# Minibinder design against a YbjQ family protein

The target is a YbjQ family protein from Tissierellia bacterium.

Target sequence: MYLTKNPYDPKTHKSLGVIVETVIISSSFRADFDVFLKSFTQNTLREYEKMLEEAYPEVVARARAKAHYLGAEGIFNVSVGFETMYPGVVLIHFSGDAVGSL

Starting binder: RYFIYAVDSEEEQRDVVFNIIRDQLRFAIDFFEDEDNEDAGDPEIRATAREIAGMKSQFAQQFADVDGDDEDFREILDLFDRLKELLQ

All structures and outcomes here came from model predictions, not experiments.

## The helical face and neighboring loops

Round 1 tried I45→V in the binder's second helix, and predicted binding improved. Isoleucine had rested against target D34 and K38, while the shorter valine touched only D34. Binder D42 gained a salt bridge to K38 and binder E44 moved against it, so the trim may have let those acidic residues reach the lysine. The swap was carried forward.

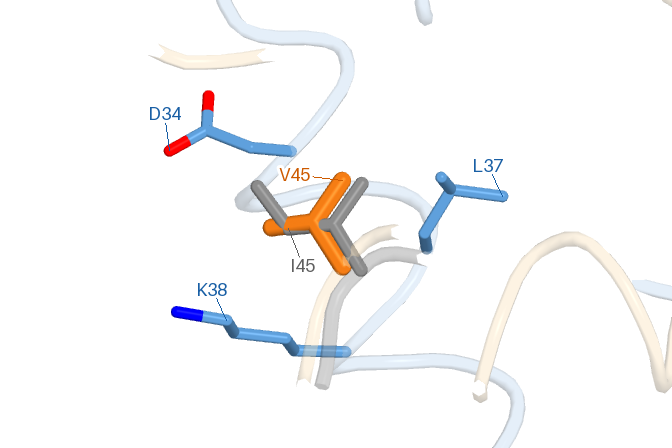
I45→V beside target D34, L37 and K38, with the old side chain gray, the new one orange and target residues blue. These views use one predicted model apiece and draw its polar contacts as dashes; the discussion ignores those that don't recur across predictions.

With Q24→A and F31→I in the first helix in round 2, predicted binding fell sharply. Glutamine had lain among target F29, F36 and Y86 and hydrogen-bonded to the backbone of target P87. Alanine reached only F36, whereas isoleucine at 31 still met target F33. Emptying the aromatic pocket seemed the likelier cause, though the swaps were not separated.

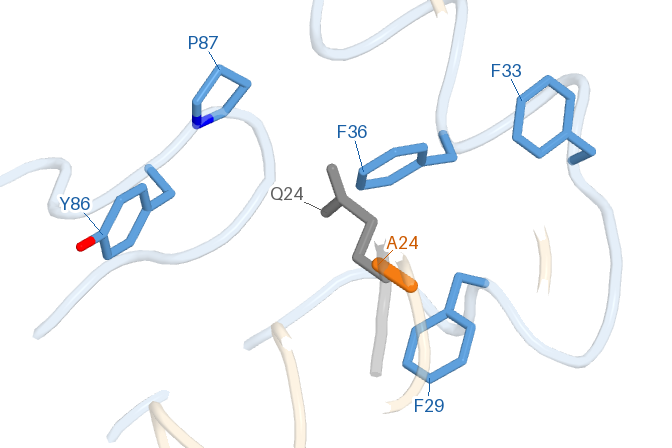
Q24→A with target F29, F33, F36, Y86 and P87.

In round 3, the I52→A variant showed greatly reduced binding in the prediction. This second-helix isoleucine had leaned on target P87, while alanine touched target F40 instead. Binder Q24 also lost target Y86, and the salt bridge from binder D42 disappeared. A methyl group was probably too small to support this hydrophobic part of the interface.

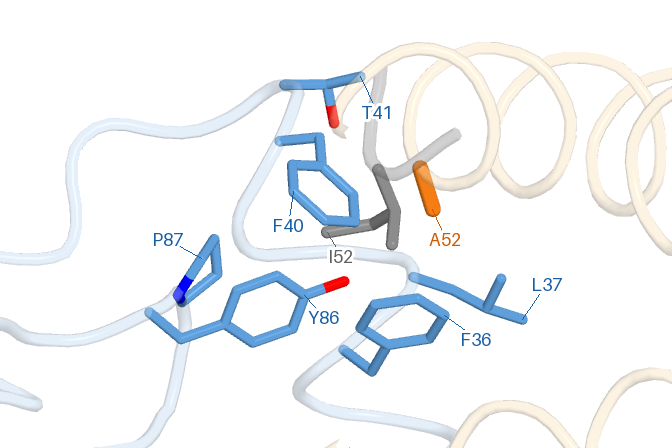
I52→A with target F36, L37, F40, T41, Y86 and P87.

## The paired strands and the binder's third helix

Round 4 combined R1→S at the N-terminus with F80→L in the third helix, and the complex was predicted to be more stable. Serine kept arginine's backbone hydrogen bond to target S28, which needs no particular side chain. Leucine only grazed target Y86, where phenylalanine had made fuller contact. The contacts did not explain the gain, but both swaps joined I45→V in the best design so far.

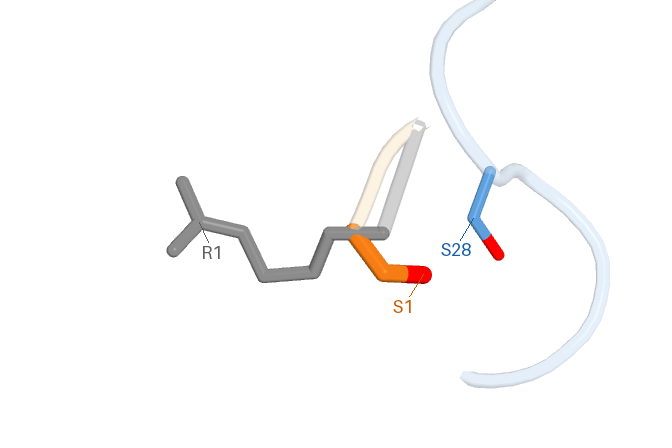
R1→S next to target S28.

Round 5 brought Y5→L in the strand and Q13→L in the first helix, which lowered predicted affinity substantially. Position 5 kept its backbone hydrogen bond to target I24 but lost the ring's contact with that residue. Leucine at 13 reached I24 and retained glutamine's contact with target L91. Perhaps it covered I24 less well than the tyrosine had, but either swap could have been responsible.

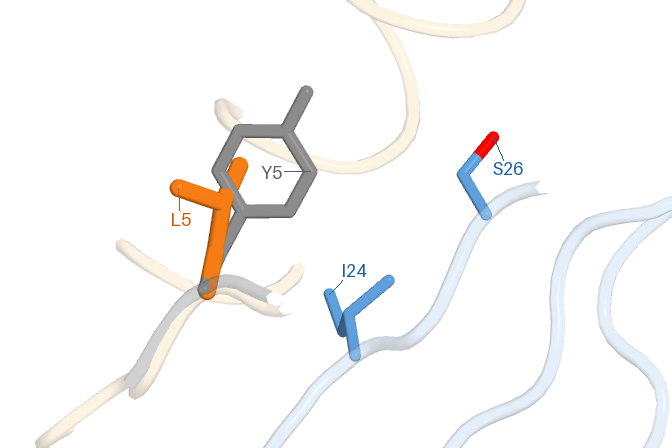
Y5→L with target I24 and S26.

For the F3→L and I4→V variant in round 6, modelled binding deteriorated. Strand position 3 stayed hydrogen-bonded to the backbone of target S26 but no longer covered target S28. Valine at 4 kept target I25 and E58 while losing V23 and E54. Both swaps shrank side chains, suggesting that the strand relied on close packing as well as backbone pairing.

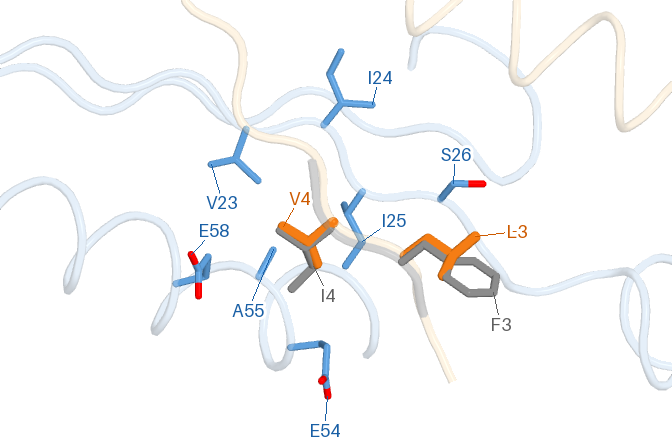
F3→L and I4→V with target V23, I24, I25, S26, E54 and E58.

## The aromatic patch around target F29 and F33

Predicted binding with Q24→I held about level in round 7. Isoleucine gave up the hydrogen bond to target P87 but still touched target F29, F36 and Y86. Set beside the alanine variant, this suggested that filling the pocket mattered more than making that bond. The best design so far kept Q24.

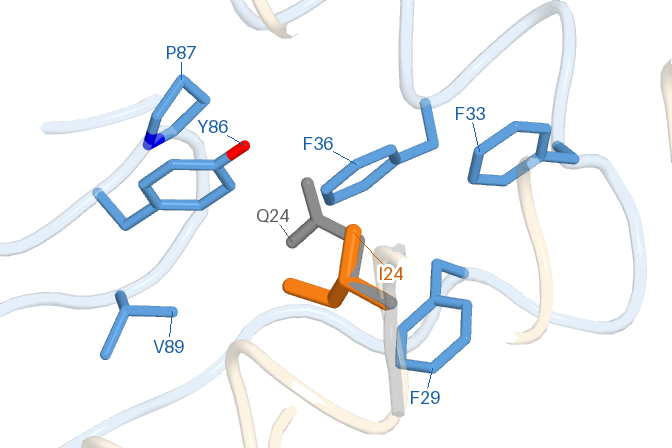
Q24→I with target F29, F33, F36, Y86 and P87.

With F27→M in place in round 8, predicted binding dropped steeply. The first-helix phenylalanine had spanned target F29, R30 and F33, but methionine reached only F29. Nearby, binder Q24 lost target Y86 and its bond to P87. A flat ring can lie against both aromatic rings and an arginine, and a flexible hydrophobic chain was apparently a poor substitute.

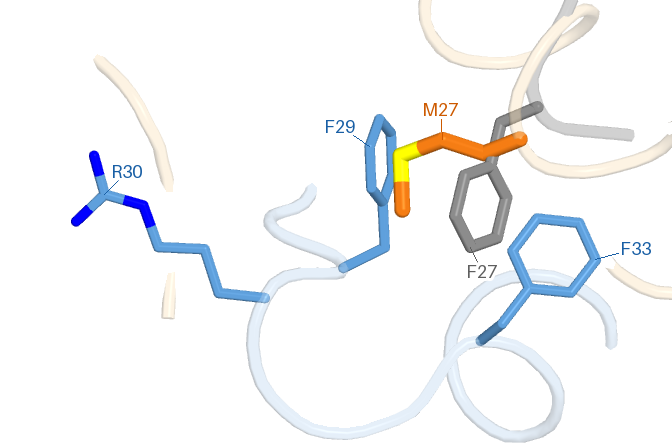
F27→M with target F29, R30 and F33.

In round 9, the F27→K and A28→L variant showed much weaker computed binding. Lysine kept only target F29 and put a positive charge near the arginine that the ring had covered. Leucine extended alanine's contact with target F33 to F29 and L37, yet binder F32 lost L37. Losing the ring was a plausible cause, although crowding by leucine could have contributed.

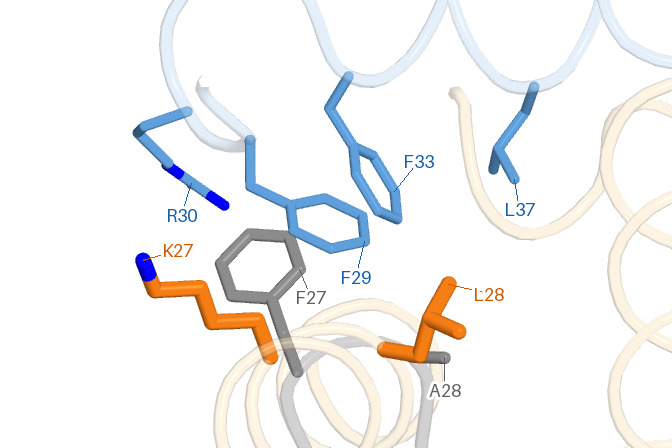
F27→K and A28→L with target F29, R30, F33 and L37.

Round 10 paired I21→T with F27→R, both in the first helix, and the complex was expected to be far less stable. The variant could not be placed reliably on the target, so its contacts were unknown. The swaps replaced the isoleucine beside target Y86 and the ring beside target F29, R30 and F33 with polar groups, which plausibly undermined both sites.

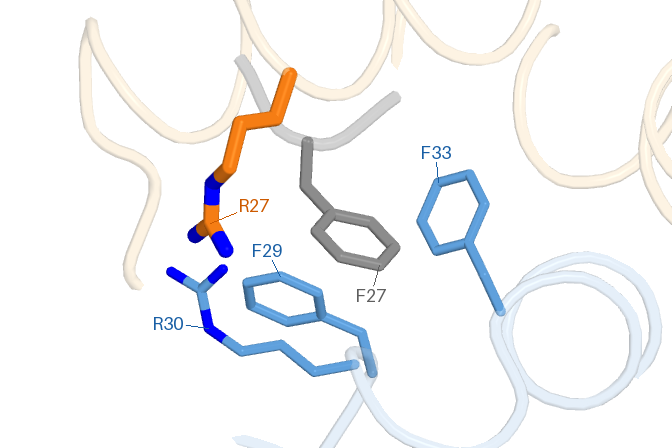
F27→R with target F29, R30 and F33, shown with the variant laid onto the earlier design's pose.

## Along the target's strands and helical face

Round 11 revisited F3→L, now with V45→E, and the pair lowered predicted affinity. Leucine again lost target S28. Where valine had touched target D34, glutamate brought a like charge close to it while contacting target L37 and K38. Binder D42 and E44 both lost their salt bridges to K38. Repulsion was a reasonable suspect, but F3→L was never tested alone.

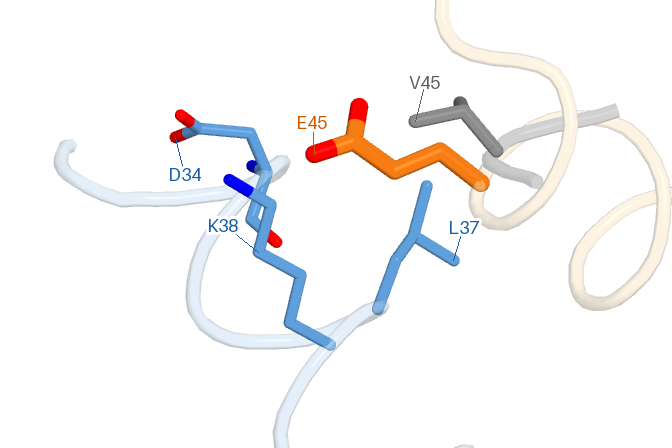
V45→E with target D34, L37 and K38.

For the I20→V and M55→L variant in round 12, binding was predicted to weaken. Isoleucine in the first helix had sat against target S26 and V89, which valine hardly reached. In the second helix, leucine preserved methionine's contact with target P87. That pointed tentatively to a gap at position 20, though binder E44 also lost its salt bridge to target K38.

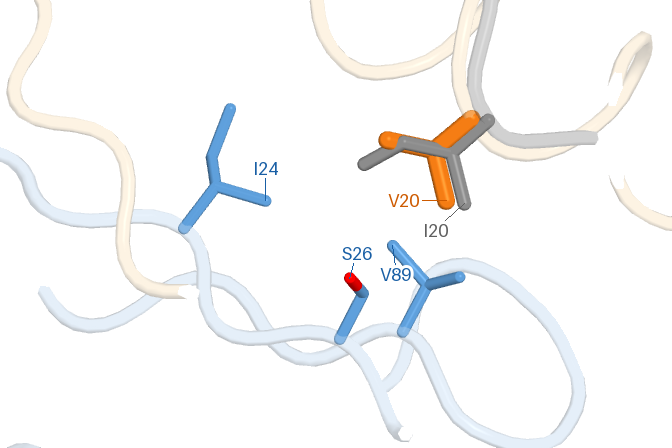
I20→V with target I24, S26 and V89.

Modelled binding with F32→P worsened greatly in round 13. Phenylalanine had rested on target L37, whereas proline found no lasting partner. Proline lacks the backbone NH needed for helical hydrogen bonding, so it may also have distorted the first helix. Consistent with that, binder I20 lost target V89, and binder Q24 lost target F36 and Y86.

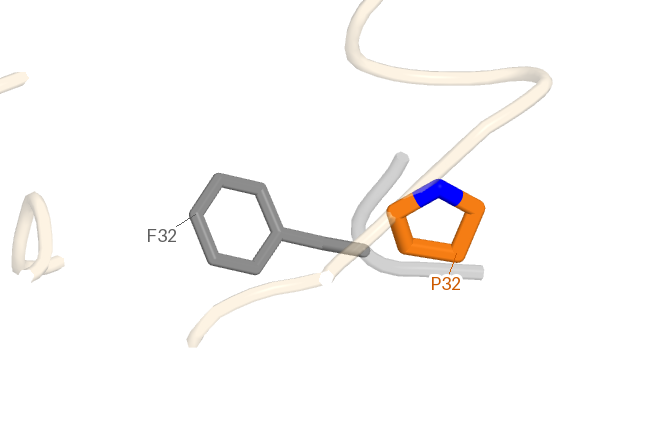
F32→P, with the old binder laid onto the new pose and no target residue close enough to draw.

With F27→M and E51→D together in round 14, predicted binding fell a long way. Methionine reached target F29 and R30 this time but still missed F33. In the second helix, the shorter aspartate lost glutamate's contact with target T41. Since F27→M had done great damage alone, the result said little about position 51.

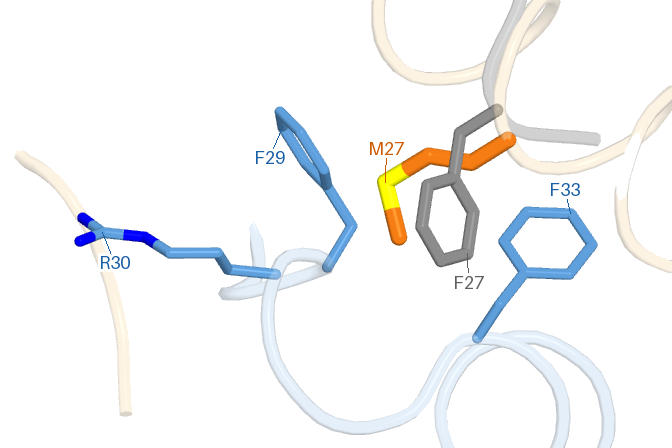
F27→M with target F29, R30 and F33.

## Around target E83, M85 and Y86

In round 15, the L25→Y variant showed reduced predicted binding. The first-helix leucine had only brushed target Y86, while tyrosine lay against it and formed a hydrogen bond. However, binder Q24 lost Y86 and its bond to P87, and binder F32 lost target L37. The bulky ring seemed to gain its contact at the expense of its neighbors.

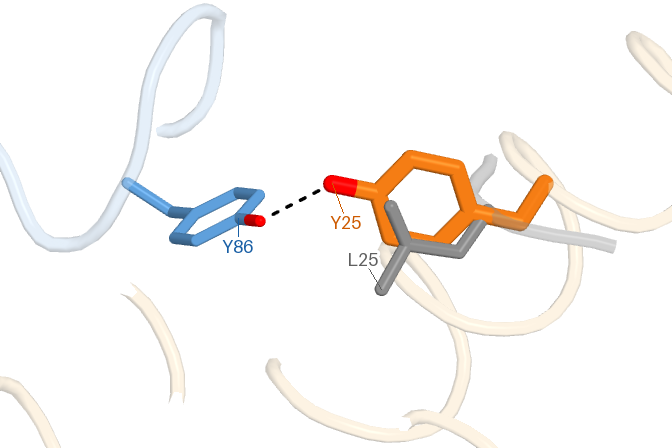
L25→Y next to target Y86.

Round 16 introduced I20→H and L25→F, and the complex was predicted to be much less stable. Histidine kept isoleucine's contacts with target S26 and V89, adding a hydrogen bond to S26 and a contact with target F29. Phenylalanine pressed against target Y86, and the Q24 bond and F32 contact vanished as in the previous round. Crowding at 25, partial burial of a polar histidine, or both could have outweighed the additions.

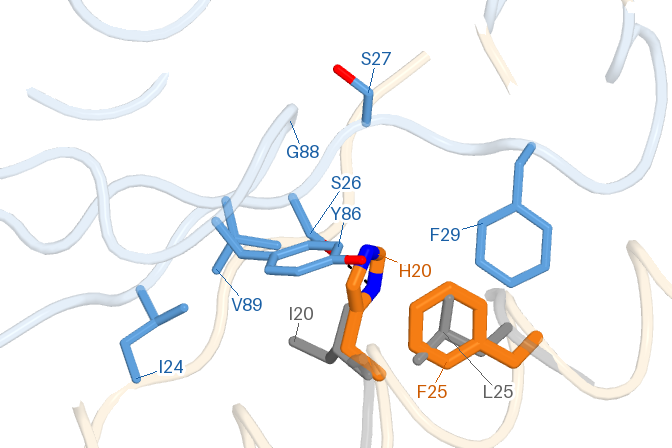
I20→H and L25→F with target I24, S26, F29, Y86 and V89.

Round 17 tested Q62→V in the second helix with L80→Y in the third, which cut predicted affinity severely. Glutamine had hydrogen-bonded to target E83 and lain along target M85. Valine could not form that bond and scarcely reached M85. Tyrosine restored a ring against target Y86, but binder Q24 lost its bond to P87. Either the short side chain at 62 or the bulk at 80 could have been to blame.

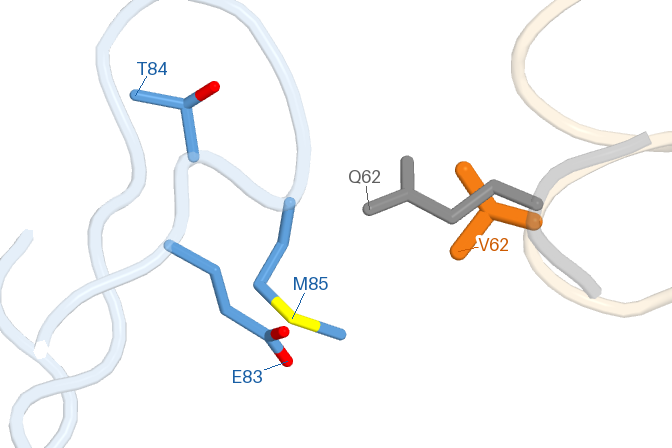
Q62→V with target E83, T84 and M85.

For the L25→Q and Q62→K variant in round 18, predicted binding improved. Glutamine at 25 turned leucine's faint contact with target Y86 into a hydrogen bond, without the neighboring losses seen with rings. Lysine at 62 replaced the hydrogen bond to target E83 with a salt bridge and still lay along target M85. Both changes made chemical sense, though their shares of the gain were unknown, and both were kept.

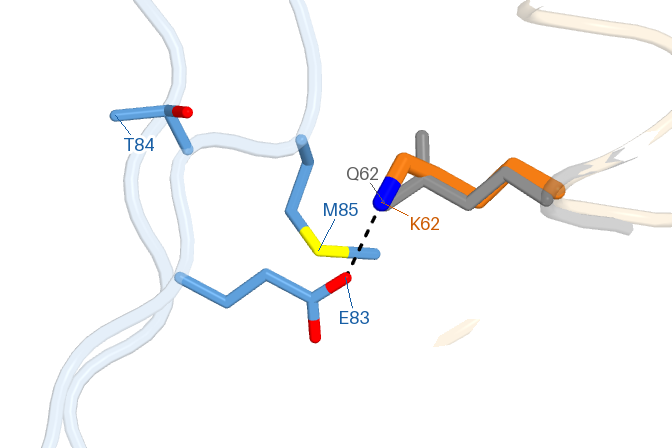
Q62→K with target E83, T84 and M85.

## What this target wants from a binder

The best design overall carried R1→S, L25→Q, I45→V, Q62→K and F80→L. It was predicted to bind far better than the starting binder, with a confidently modelled interface.

Final binder: SYFIYAVDSEEEQRDVVFNIIRDQQRFAIDFFEDEDNEDAGDPEVRATAREIAGMKSQFAQKFADVDGDDEDFREILDLLDRLKELLQ

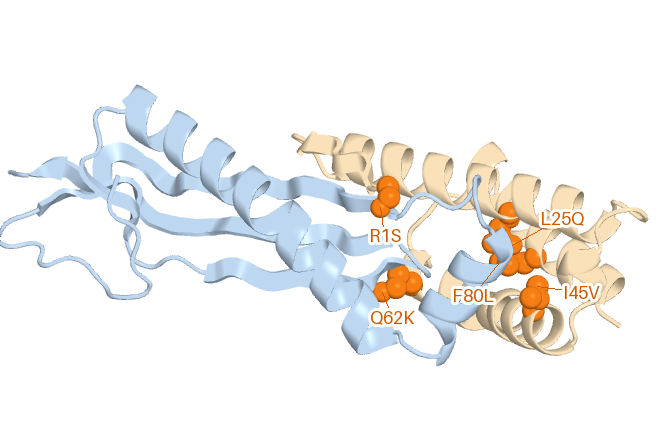
The final complex, with the target pale blue, the binder pale orange and side chains that differ from the start as orange spheres.

The predictions favored a binder strand paired with the backbone of target T22, I24 and S26, with full-sized side chains at binder F3, I4 and Y5. They also favored a ring at binder 27 across target F29, R30 and F33, and glutamine or isoleucine at 24 among target F29, F36 and Y86. Isoleucine suited binder 52 beside target P87, and probably binder 20 beside target V89, while F32 covered target L37.

Toward the edges, the predictions favored valine at binder 45, with binder D42 and E44 free to pair with target K38. Glutamine at 25 for target Y86 and lysine at 62 for target E83 were favored as a pair.

The clearest things to avoid, going by single swaps, were methionine at binder 27, alanine at 52, proline at 32 and tyrosine at 25. Combined swaps also argued against a charge at 27, an acid at 45, and short side chains at 24 or 62. Extra contacts did not ensure better predicted binding, particularly when neighboring residues lost theirs.